Binder substitutions against a Streptomyces Htaa domain-containing protein

The binder covers a surface of strands, loops and a helix that reaches to the end of the target chain. That target is an Htaa domain-containing protein from Streptomyces, possibly a single domain of it, and the binder is an 86-residue minibinder. All structures and binding outcomes here are computer predictions, not measurements.

Target sequence: MDAPVRGAWLRAGISRDGGPLVETGHVVWLQSGTLYADSRGFAGRTSYDGDQVTFHHDVGTPGHDVGTLRSEGTRMIETGTNLDGSTFMEVWTPLSAGDGPDGSWSVAGTQTVRVGSHVVHVDAAGGAHFDLTGTMMADVDAAALNEDAYSAAVRGHLFASITGLGVDGY

Starting binder: SEEERVRAFIARARRNFDRLKRRNPLSVASFVAYALRRLLIEHGRLPDRVIDFLLERVREAEPSGELRDEVVAAVRARQPGYEPPR

Computed backbone of the complex, before any changes:
Amino acid sequence: MDAPVRGAWLRAGISRDGGPLVETGHVVWLQSGTLYADSRGFAGRTSYDGDQVTFHHDVGTPGHDVGTLRSEGTRMIETGTNLDGSTFMEVWTPLSAGDGPDGSWSVAGTQTVRVGSHVVHVDAAGGAHFDLTGTMMADVDAAALNEDAYSAAVRGHLFASITGLGVDGY
Amino acid sequence: SEEERVRAFIARARRNFDRLKRRNPLSVASFVAYALRRLLIEHGRLPDRVIDFLLERVREAEPSGELRDEVVAAVRARQPGYEPPR
Repeated sequence: MDAPVRGAWLRAGISRDGGPLVETGHVVWLQSGTLYADSRGFAGRTSYDGDQVTFHHDVGTPGHDVGTLRSEGTRMIETGTNLDGSTFMEVWTPLSAGDGPDGSWSVAGTQTVRVGSHVVHVDAAGGAHFDLTGTMMADVDAAALNEDAYSAAVRGHLFASITGLGVDGY
Repeated sequence: SEEERVRAFIARARRNFDRLKRRNPLSVASFVAYALRRLLIEHGRLPDRVIDFLLERVREAEPSGELRDEVVAAVRARQPGYEPPR
């Protein structure tokens, strides 16, 4: 594996210390170039040393994760060893992302990554995965020729969805 | 009144959750969890009924309960007196 894996990845499961493969949450990882965001609430840069990848937590939960990535058909298998000596294996399946411009936006304390119709945003509240559909996708695609307009459209739809849940009205 | 404000919020959020669940079924659980955490950061504290309502939407959208339990822990870290319903 000699380049960052561009894509939208849904975790199908995690196995710890050779145990069963289990999925109990909703984990989405988006990668655009060297920047990524994880819906668990961390985001940053990836760096490679051979097959070994480090996910730097530049935003959100402090730290870093070190793993080894290998392709298995359309799936991505991530394995590693935690500081306490325990081991893990995560299985990632591709989300349908379609063709389209990717993007990443970093401001102090936040990072937002888009791959196709998927957005993951990370800030002090944590992480959120957002699926651009319908007129939201059309608005974002119409803005893609201007980097500021593109960023504004993607972030605007993210925050409008939060507002749509009534957050601002409280 | 505060009671009117809470009731109005719940009515709006119910409708918008149902719409969001139809449009973005993959995303809705994480969205509601994020919205609740965002509200707590912005307001410092929320009425129990608002928290209960939003946590139930998380459980509805992610039935295993794991995301809901993570969010309960985050709520208690900021609002230690909060007790989730049984």

At the outset, the binder's second helix lies along target residues 121 to 131, while several binder side chains surround target Tyr170. Each variant makes substitutions in the running best, initially this starting binder.

Does the Ser27→Thr/Pro47→Leu variant gain or lose affinity relative to the running best?

Prediction: It loses a great deal. Binder Ser27 rests on target Phe130 and hydrogen-bonds to the Asp131 backbone, while binder Pro47 lies against target Tyr170. The variant cannot be placed reliably. Larger side chains may crowd either site, and removing proline may loosen its loop.

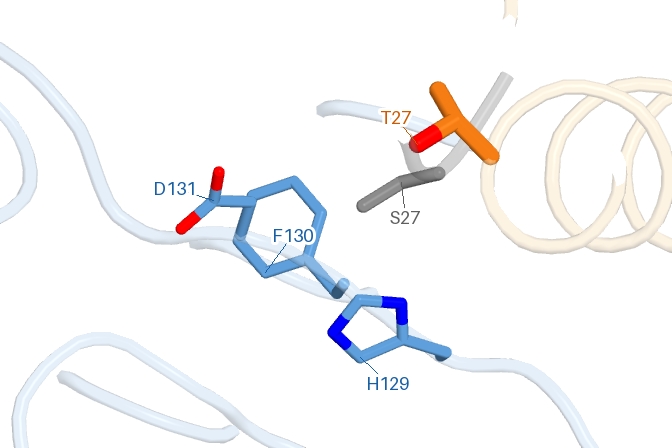
Ser27→Thr laid onto the earlier pose near target His129, Phe130 and Asp131, with the old side chain gray, the new one orange and target residues blue. Each close-up shows one of several predicted models, with close polar atoms joined by dashes; the text counts only contacts that most of the models share.

Is binding stronger or weaker with Arg37→Leu/Glu66→Arg?

Prediction: Weaker. Binder Arg37, in the second helix, hydrogen-bonds to the backbone of target Ala125, and binder Glu66, in the fourth, bonds to target Thr24. A leucine side chain cannot form such a bond and arginine reverses glutamate's charge, but the variant's contacts are uncertain.

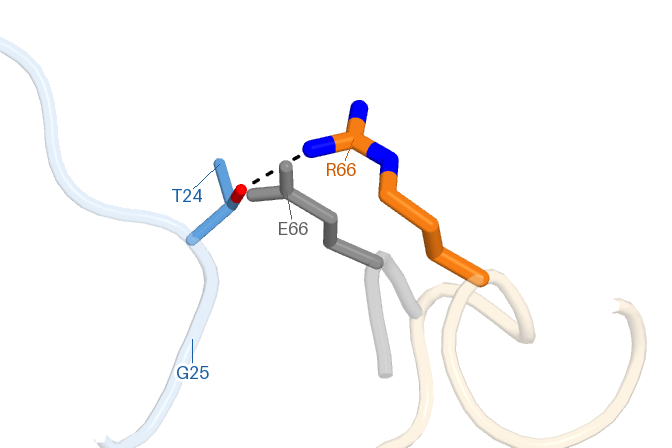
Glu66→Arg beside target Thr24 and Gly25.

Does Phe17→Tyr/Leu46→Asp give better affinity than the running best?

Prediction: No, far poorer affinity. Binder Phe17, in the first helix, has no lasting target contact, whereas loop residue Leu46 touches target Tyr170. No dependable pose emerges, though trading a hydrophobic neighbor of that ring for a charge is a plausible cost.

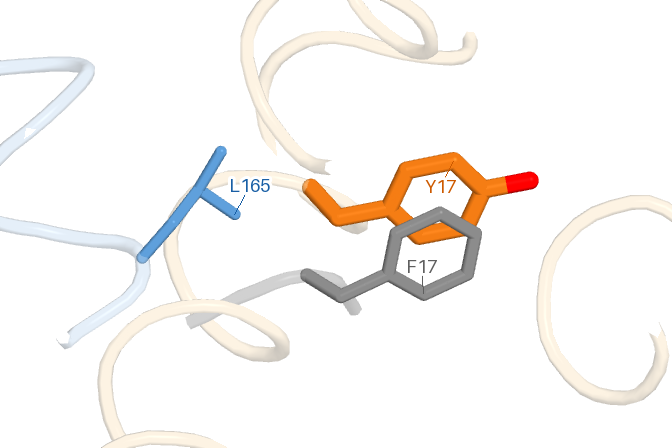
Phe17→Tyr laid onto the earlier pose near target Leu165.

Should I expect Ala13→Arg/Glu66→Asp to boost binding?

Prediction: No, expect a decline. Binder Ala13, in the first helix, does not steadily touch the target, while Glu66 bonds to target Thr24. Arginine adds bulk and aspartate shortens the acid's reach, but without a trustworthy pose the cause stays open.

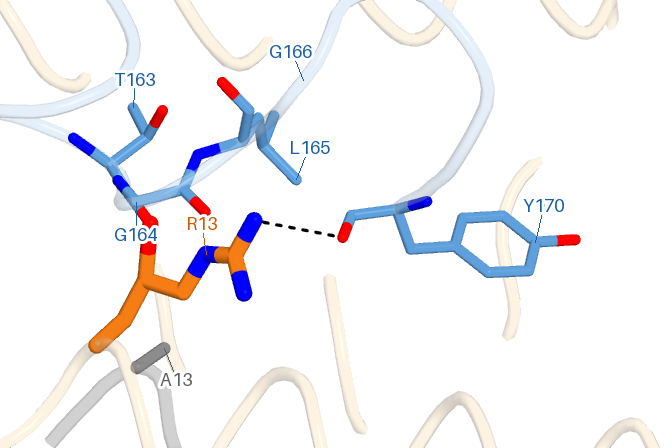
Ala13→Arg near target Thr163, Leu165 and Tyr170.

Could you tell me whether Ala13→Arg/Pro47→Ile gains or loses affinity?

Prediction: It loses heavily. Its placement is again unclear. Since the previous variant shares Arg13 and suffers less, replacing binder Pro47 beside target Tyr170 appears costlier than shortening binder Glu66.

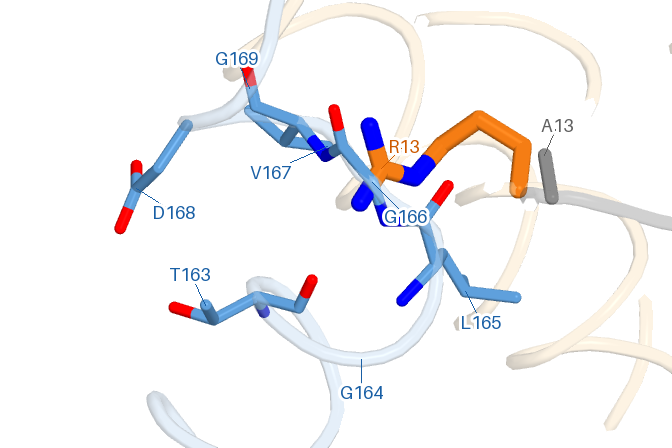
Ala13→Arg laid onto the earlier pose beside target Thr163 through Gly169.

Which word fits binding with Glu42→Ala/Asp69→Arg: stronger or weaker?

Prediction: Stronger, and both substitutions are carried forward. Binder Glu42, in the second helix, holds a negative charge near target Asp168; alanine touches that residue without the repulsion. Binder Arg38 leaves target Asp123 to pair with Asp168 and bond to the Arg155 backbone. Binder Arg12 and Ala35 also gain contacts with target Thr163 and Ile162, respectively. Charge relief is a likely explanation, although position 69, in the fourth helix, could contribute despite having no steady target contact before or after.

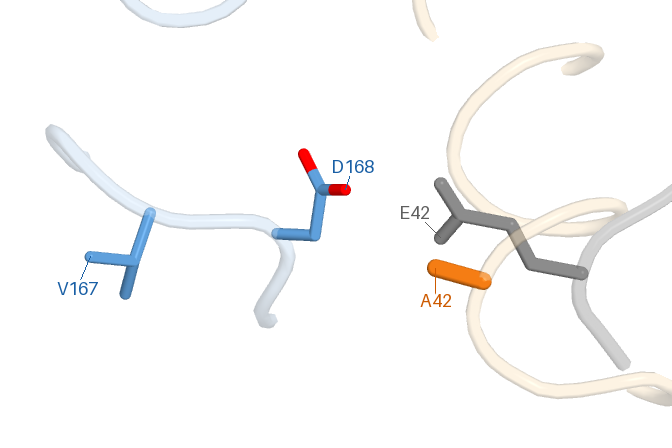
Glu42→Ala beside target Val167 and Asp168.

Does Val32→Ala/Arg38→Asp improve on the affinity of the new running best?

Prediction: No, affinity is much poorer. In the second helix, binder Val32 meets target Ile162, and binder Arg38 lies against target Phe159 while forming its salt bridge. The new arrangement is unresolved, but alanine offers less hydrophobic surface and aspartate could repel target Asp168.

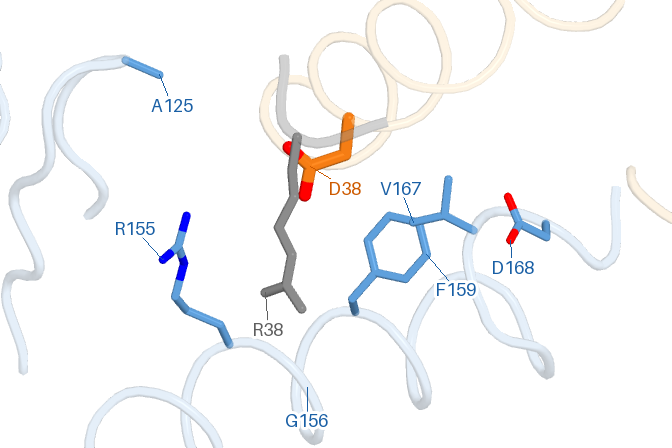
Arg38→Asp near target Arg155, Phe159 and Asp168.

Is a boost likely from Lys21→Tyr/Arg38→Lys?

Prediction: No, expect a decline. Binder Tyr21, in the first helix, reaches target Phe130, a contact the original lysine lacks. Binder Lys38 pairs with target Asp123 instead of Asp168, the pose moves, and binder Arg12 and Asn16 lose their bonds to the target backbone. Positive charge alone may not reproduce arginine's role.

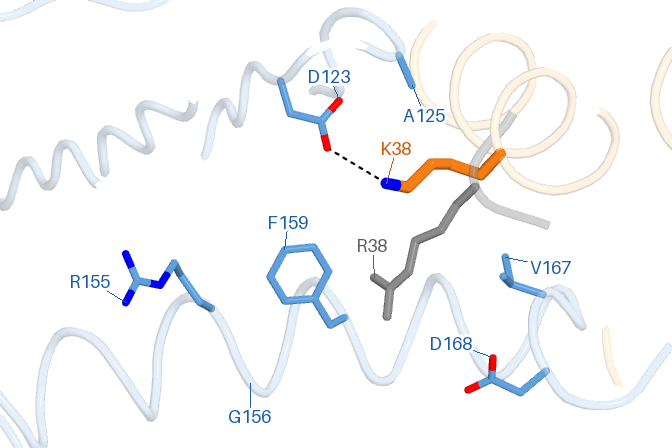
Arg38→Lys near target Asp123, Arg155 and Asp168.

Does Glu2→Tyr/Ser27→His gain or lose affinity?

Prediction: It loses affinity. Binder Glu2 grazes target Tyr170, whereas tyrosine finds no stable partner. Binder His27 keeps serine's bond to the backbone of target His129 and touches target His26, but drops the bond to the His129 side chain. The bonds from binder Arg12 and Asn16 vanish again, which may outweigh the additions.

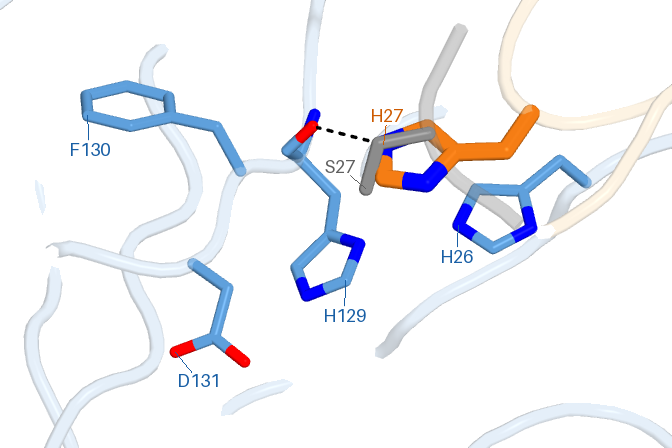
Ser27→His near target His26, His129 and Phe130.

Stronger or weaker: how does Arg38→Trp/Glu62→Ile bind?

Prediction: Weaker. Binder Trp38 still lies against target Arg155 and Phe159, but lacks arginine's salt bridge and backbone hydrogen bond. In a binder loop, Ile62 only brushes target residues 24 to 26, where glutamate rests on Gly25. Either loss could matter.

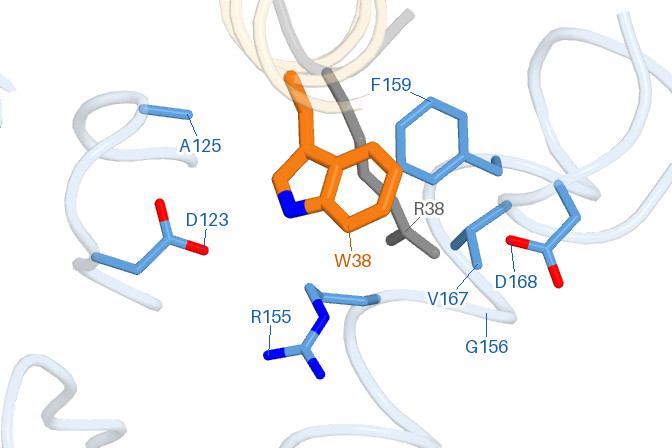
Arg38→Trp near target Ala125, Arg155, Phe159 and Val167.

Does Ala13→Ile/Pro47→Ile give better affinity?

Prediction: No, far poorer affinity. Binder Ala13 now skims target Ile162, and binder Pro47 still meets target Tyr170; the variant has no reliable placement. Proline replacement has accompanied large losses with different partner substitutions, suggesting that its rigid ring helps shape this site.

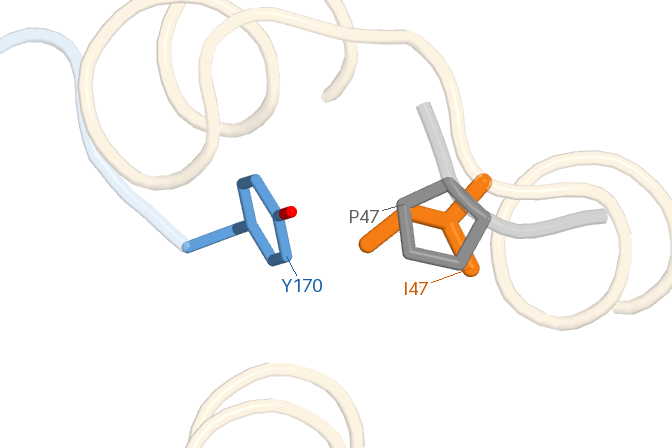
Pro47→Ile laid onto the earlier pose beside target Tyr170.

Should I expect His43→Lys/Glu66→Asp to boost binding?

Prediction: No, expect a decline. Binder His43, in the second helix, bonds to the backbone of target Asp168. Lysine stays against target Tyr170 but bonds to that residue's backbone instead, and binder Arg38 switches from target Asp168 back to Asp123. Binder Asp66 retains the bond to target Thr24, so the loosened hold on Asp168 seems the likelier cause.

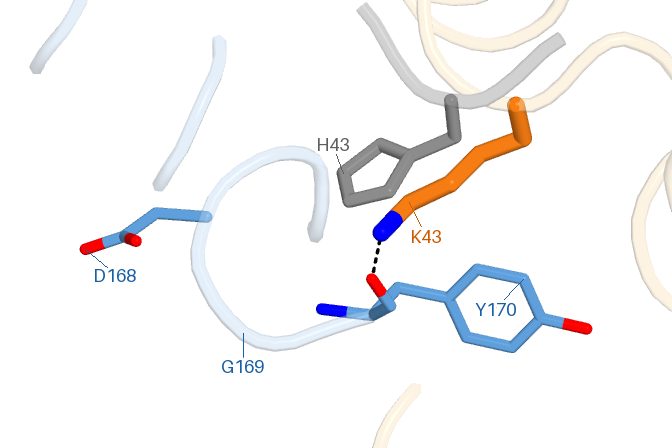
His43→Lys beside target Asp168, Gly169 and Tyr170.

Is affinity gained or lost with His43→Asp/Glu66→Ser?

Prediction: It is lost. Binder Asp43 gives up histidine's hydrogen bond and hardly reaches target Gly169 and Tyr170, perhaps repelled by target Asp168. Binder Ser66 and its neighbor Ser64 both let go of target Thr24, so two separate patches are disturbed.

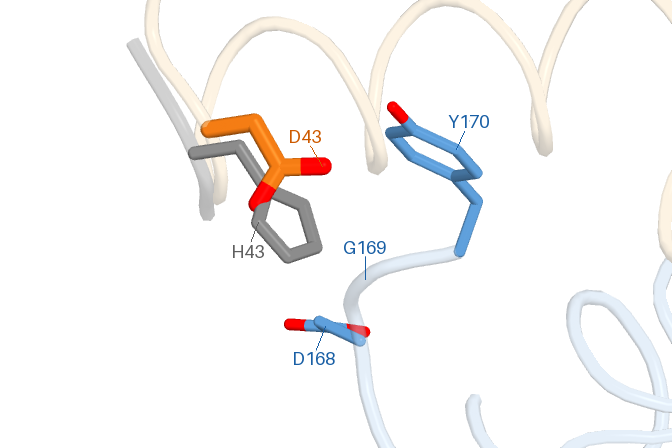
His43→Asp beside target Asp168, Gly169 and Tyr170.

Is binding stronger or weaker with Phe31→Gln/Glu62→Met?

Prediction: Much stronger, and both substitutions join the running best. Binder Gln31, in the second helix, preserves phenylalanine's contacts with target Phe130, Leu158 and Ile162 while adding a hydrogen bond to Ser161. Its amide seems to suit a hydroxyl set among hydrophobic residues. Binder Met62 extends from target Gly25 onto His26, offering flexible nonpolar surface to the ring, and binder Leu26 regains target Leu95. Binder Ser27 loses its bonds to target His129, apparently an affordable cost. Neither substitution can be credited alone.

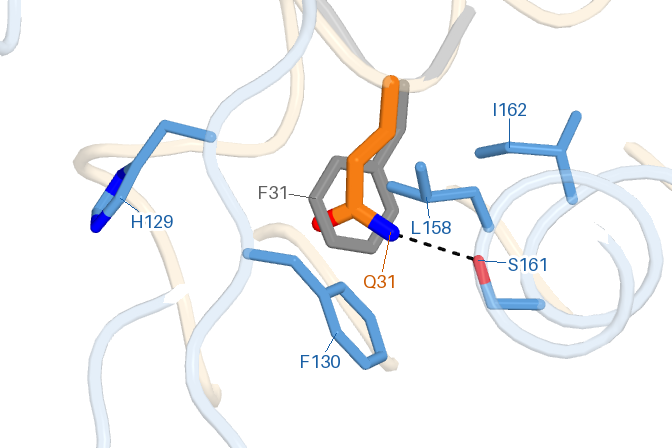
Phe31→Gln among target Phe130, Leu158, Ser161 and Ile162.

Does Leu39→His/Ala42→Leu give better affinity than this running best?

Prediction: No, about equal affinity, so the running best stays. Binder Leu39, in the second helix, touches target Phe159, Gly169 and Tyr170; histidine meets Val167 instead. Binder Leu42 loses alanine's faint contact with target Asp168. The binder repositions, and new contacts from its first helix may offset those lost.

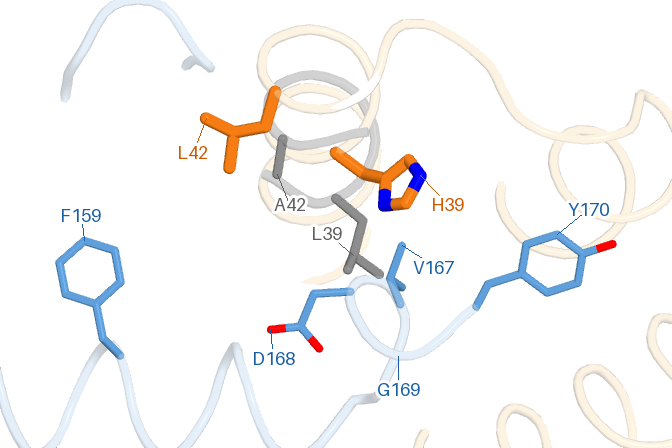
Leu39→His/Ala42→Leu near target Phe159, Val167, Asp168 and Tyr170.

Should Phe9→Leu/Asn16→Asp be expected to boost binding?

Prediction: No, expect a steep decline. Binder Phe9 spans target Thr163 and Tyr170, whereas leucine meets Leu165. Binder Asn16 hydrogen-bonds to the backbone of target Ile162, whereas aspartate, lacking the amide donor, merely grazes Ser161. The pose changes and binder Arg12 and Leu20 also lose contacts, suggesting a poorly seated first helix.

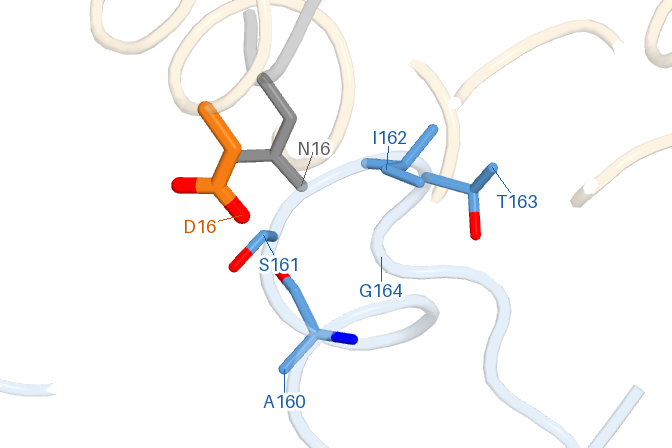
Asn16→Asp near target Ser161, Ile162 and Thr163.

Does Leu39→Glu/Ser64→Met gain or lose affinity?

Prediction: It loses a great deal. Binder Glu39 exchanges leucine's contacts for one with target Leu165, while binder Met64 forfeits the loop's hydrogen bond to the backbone of target Thr24. Since a variant with histidine at 39 is tolerated, negative charge near target Asp168 may matter more than losing leucine, though Met64 could share the blame.

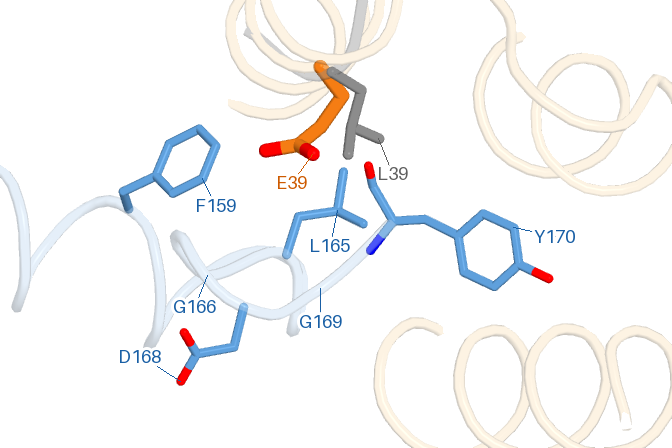
Leu39→Glu near target Phe159, Leu165, Asp168 and Tyr170.

Which describes binding with Val32→Phe/Arg38→Leu: stronger or weaker?

Prediction: Weaker. Binder Phe32 touches target Ile162, as valine does. Binder Leu38 lies against target Ala125, Arg155, Phe159 and Val167, but cannot supply arginine's salt bridge or hydrogen bond. As with tryptophan, nonpolar contact seems an incomplete replacement.

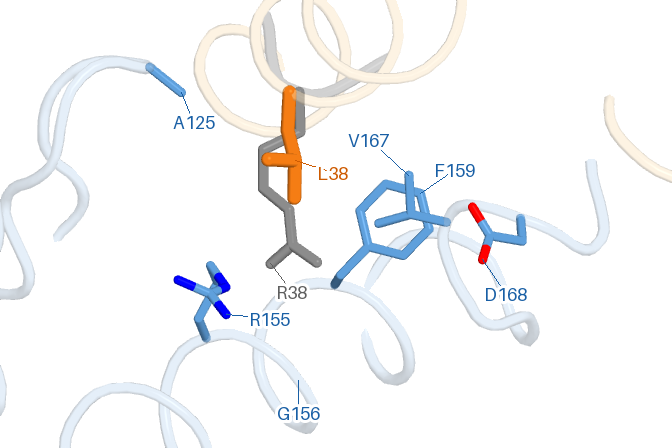
Arg38→Leu near target Arg155, Phe159, Val167 and Asp168.

The best design overall carries Phe31→Gln/Glu42→Ala/Glu62→Met/Asp69→Arg. It is predicted to bind far better than the starting binder, with a confidently modelled interface.

Final binder: SEEERVRAFIARARRNFDRLKRRNPLSVASQVAYALRRLLIAHGRLPDRVIDFLLERVREAMPSGELRREVVAAVRARQPGYEPPR

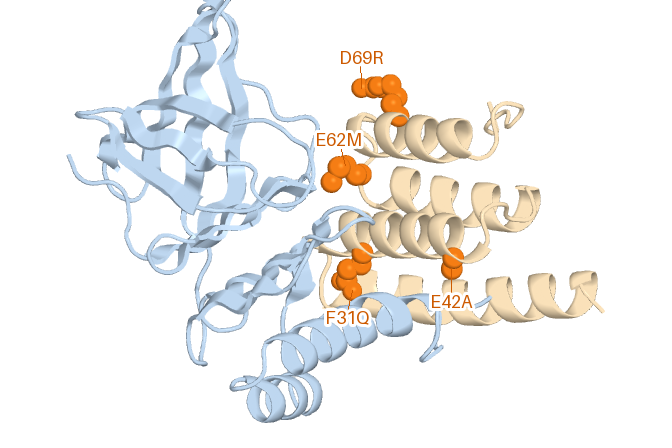
The whole final complex, with the target pale blue, the binder pale orange and side chains that differ from the start as orange spheres.

What does this target want from a binder?

Because substitutions come in pairs, preferences at single positions are inferences. The predictions favor a central helix that combines close packing with polar bonds: binder Gln31 toward target Ser161, binder Tyr34 toward target Asp123 and Arg155, binder Arg38 and His43 toward target Asp168, and an uncharged residue at binder position 42. Alongside it, they favor hydrogen-bond donors at binder positions 12 and 16, facing the backbone of target Thr163 and Ile162.

Around target Tyr170, they favor a hydrophobic cradle including binder Phe9, Leu46 and especially Pro47. At the target loop spanning residues 24 to 26, they favor nonpolar binder Leu26 and Met62, with hydrogen bonds from binder Ser64 and Glu66. They disfavor replacing binder Pro47 or Arg38, even with lysine at 38, and placing acids at binder positions 16, 38, 39, 42, 43 or 46, which face the target's last helix and tail.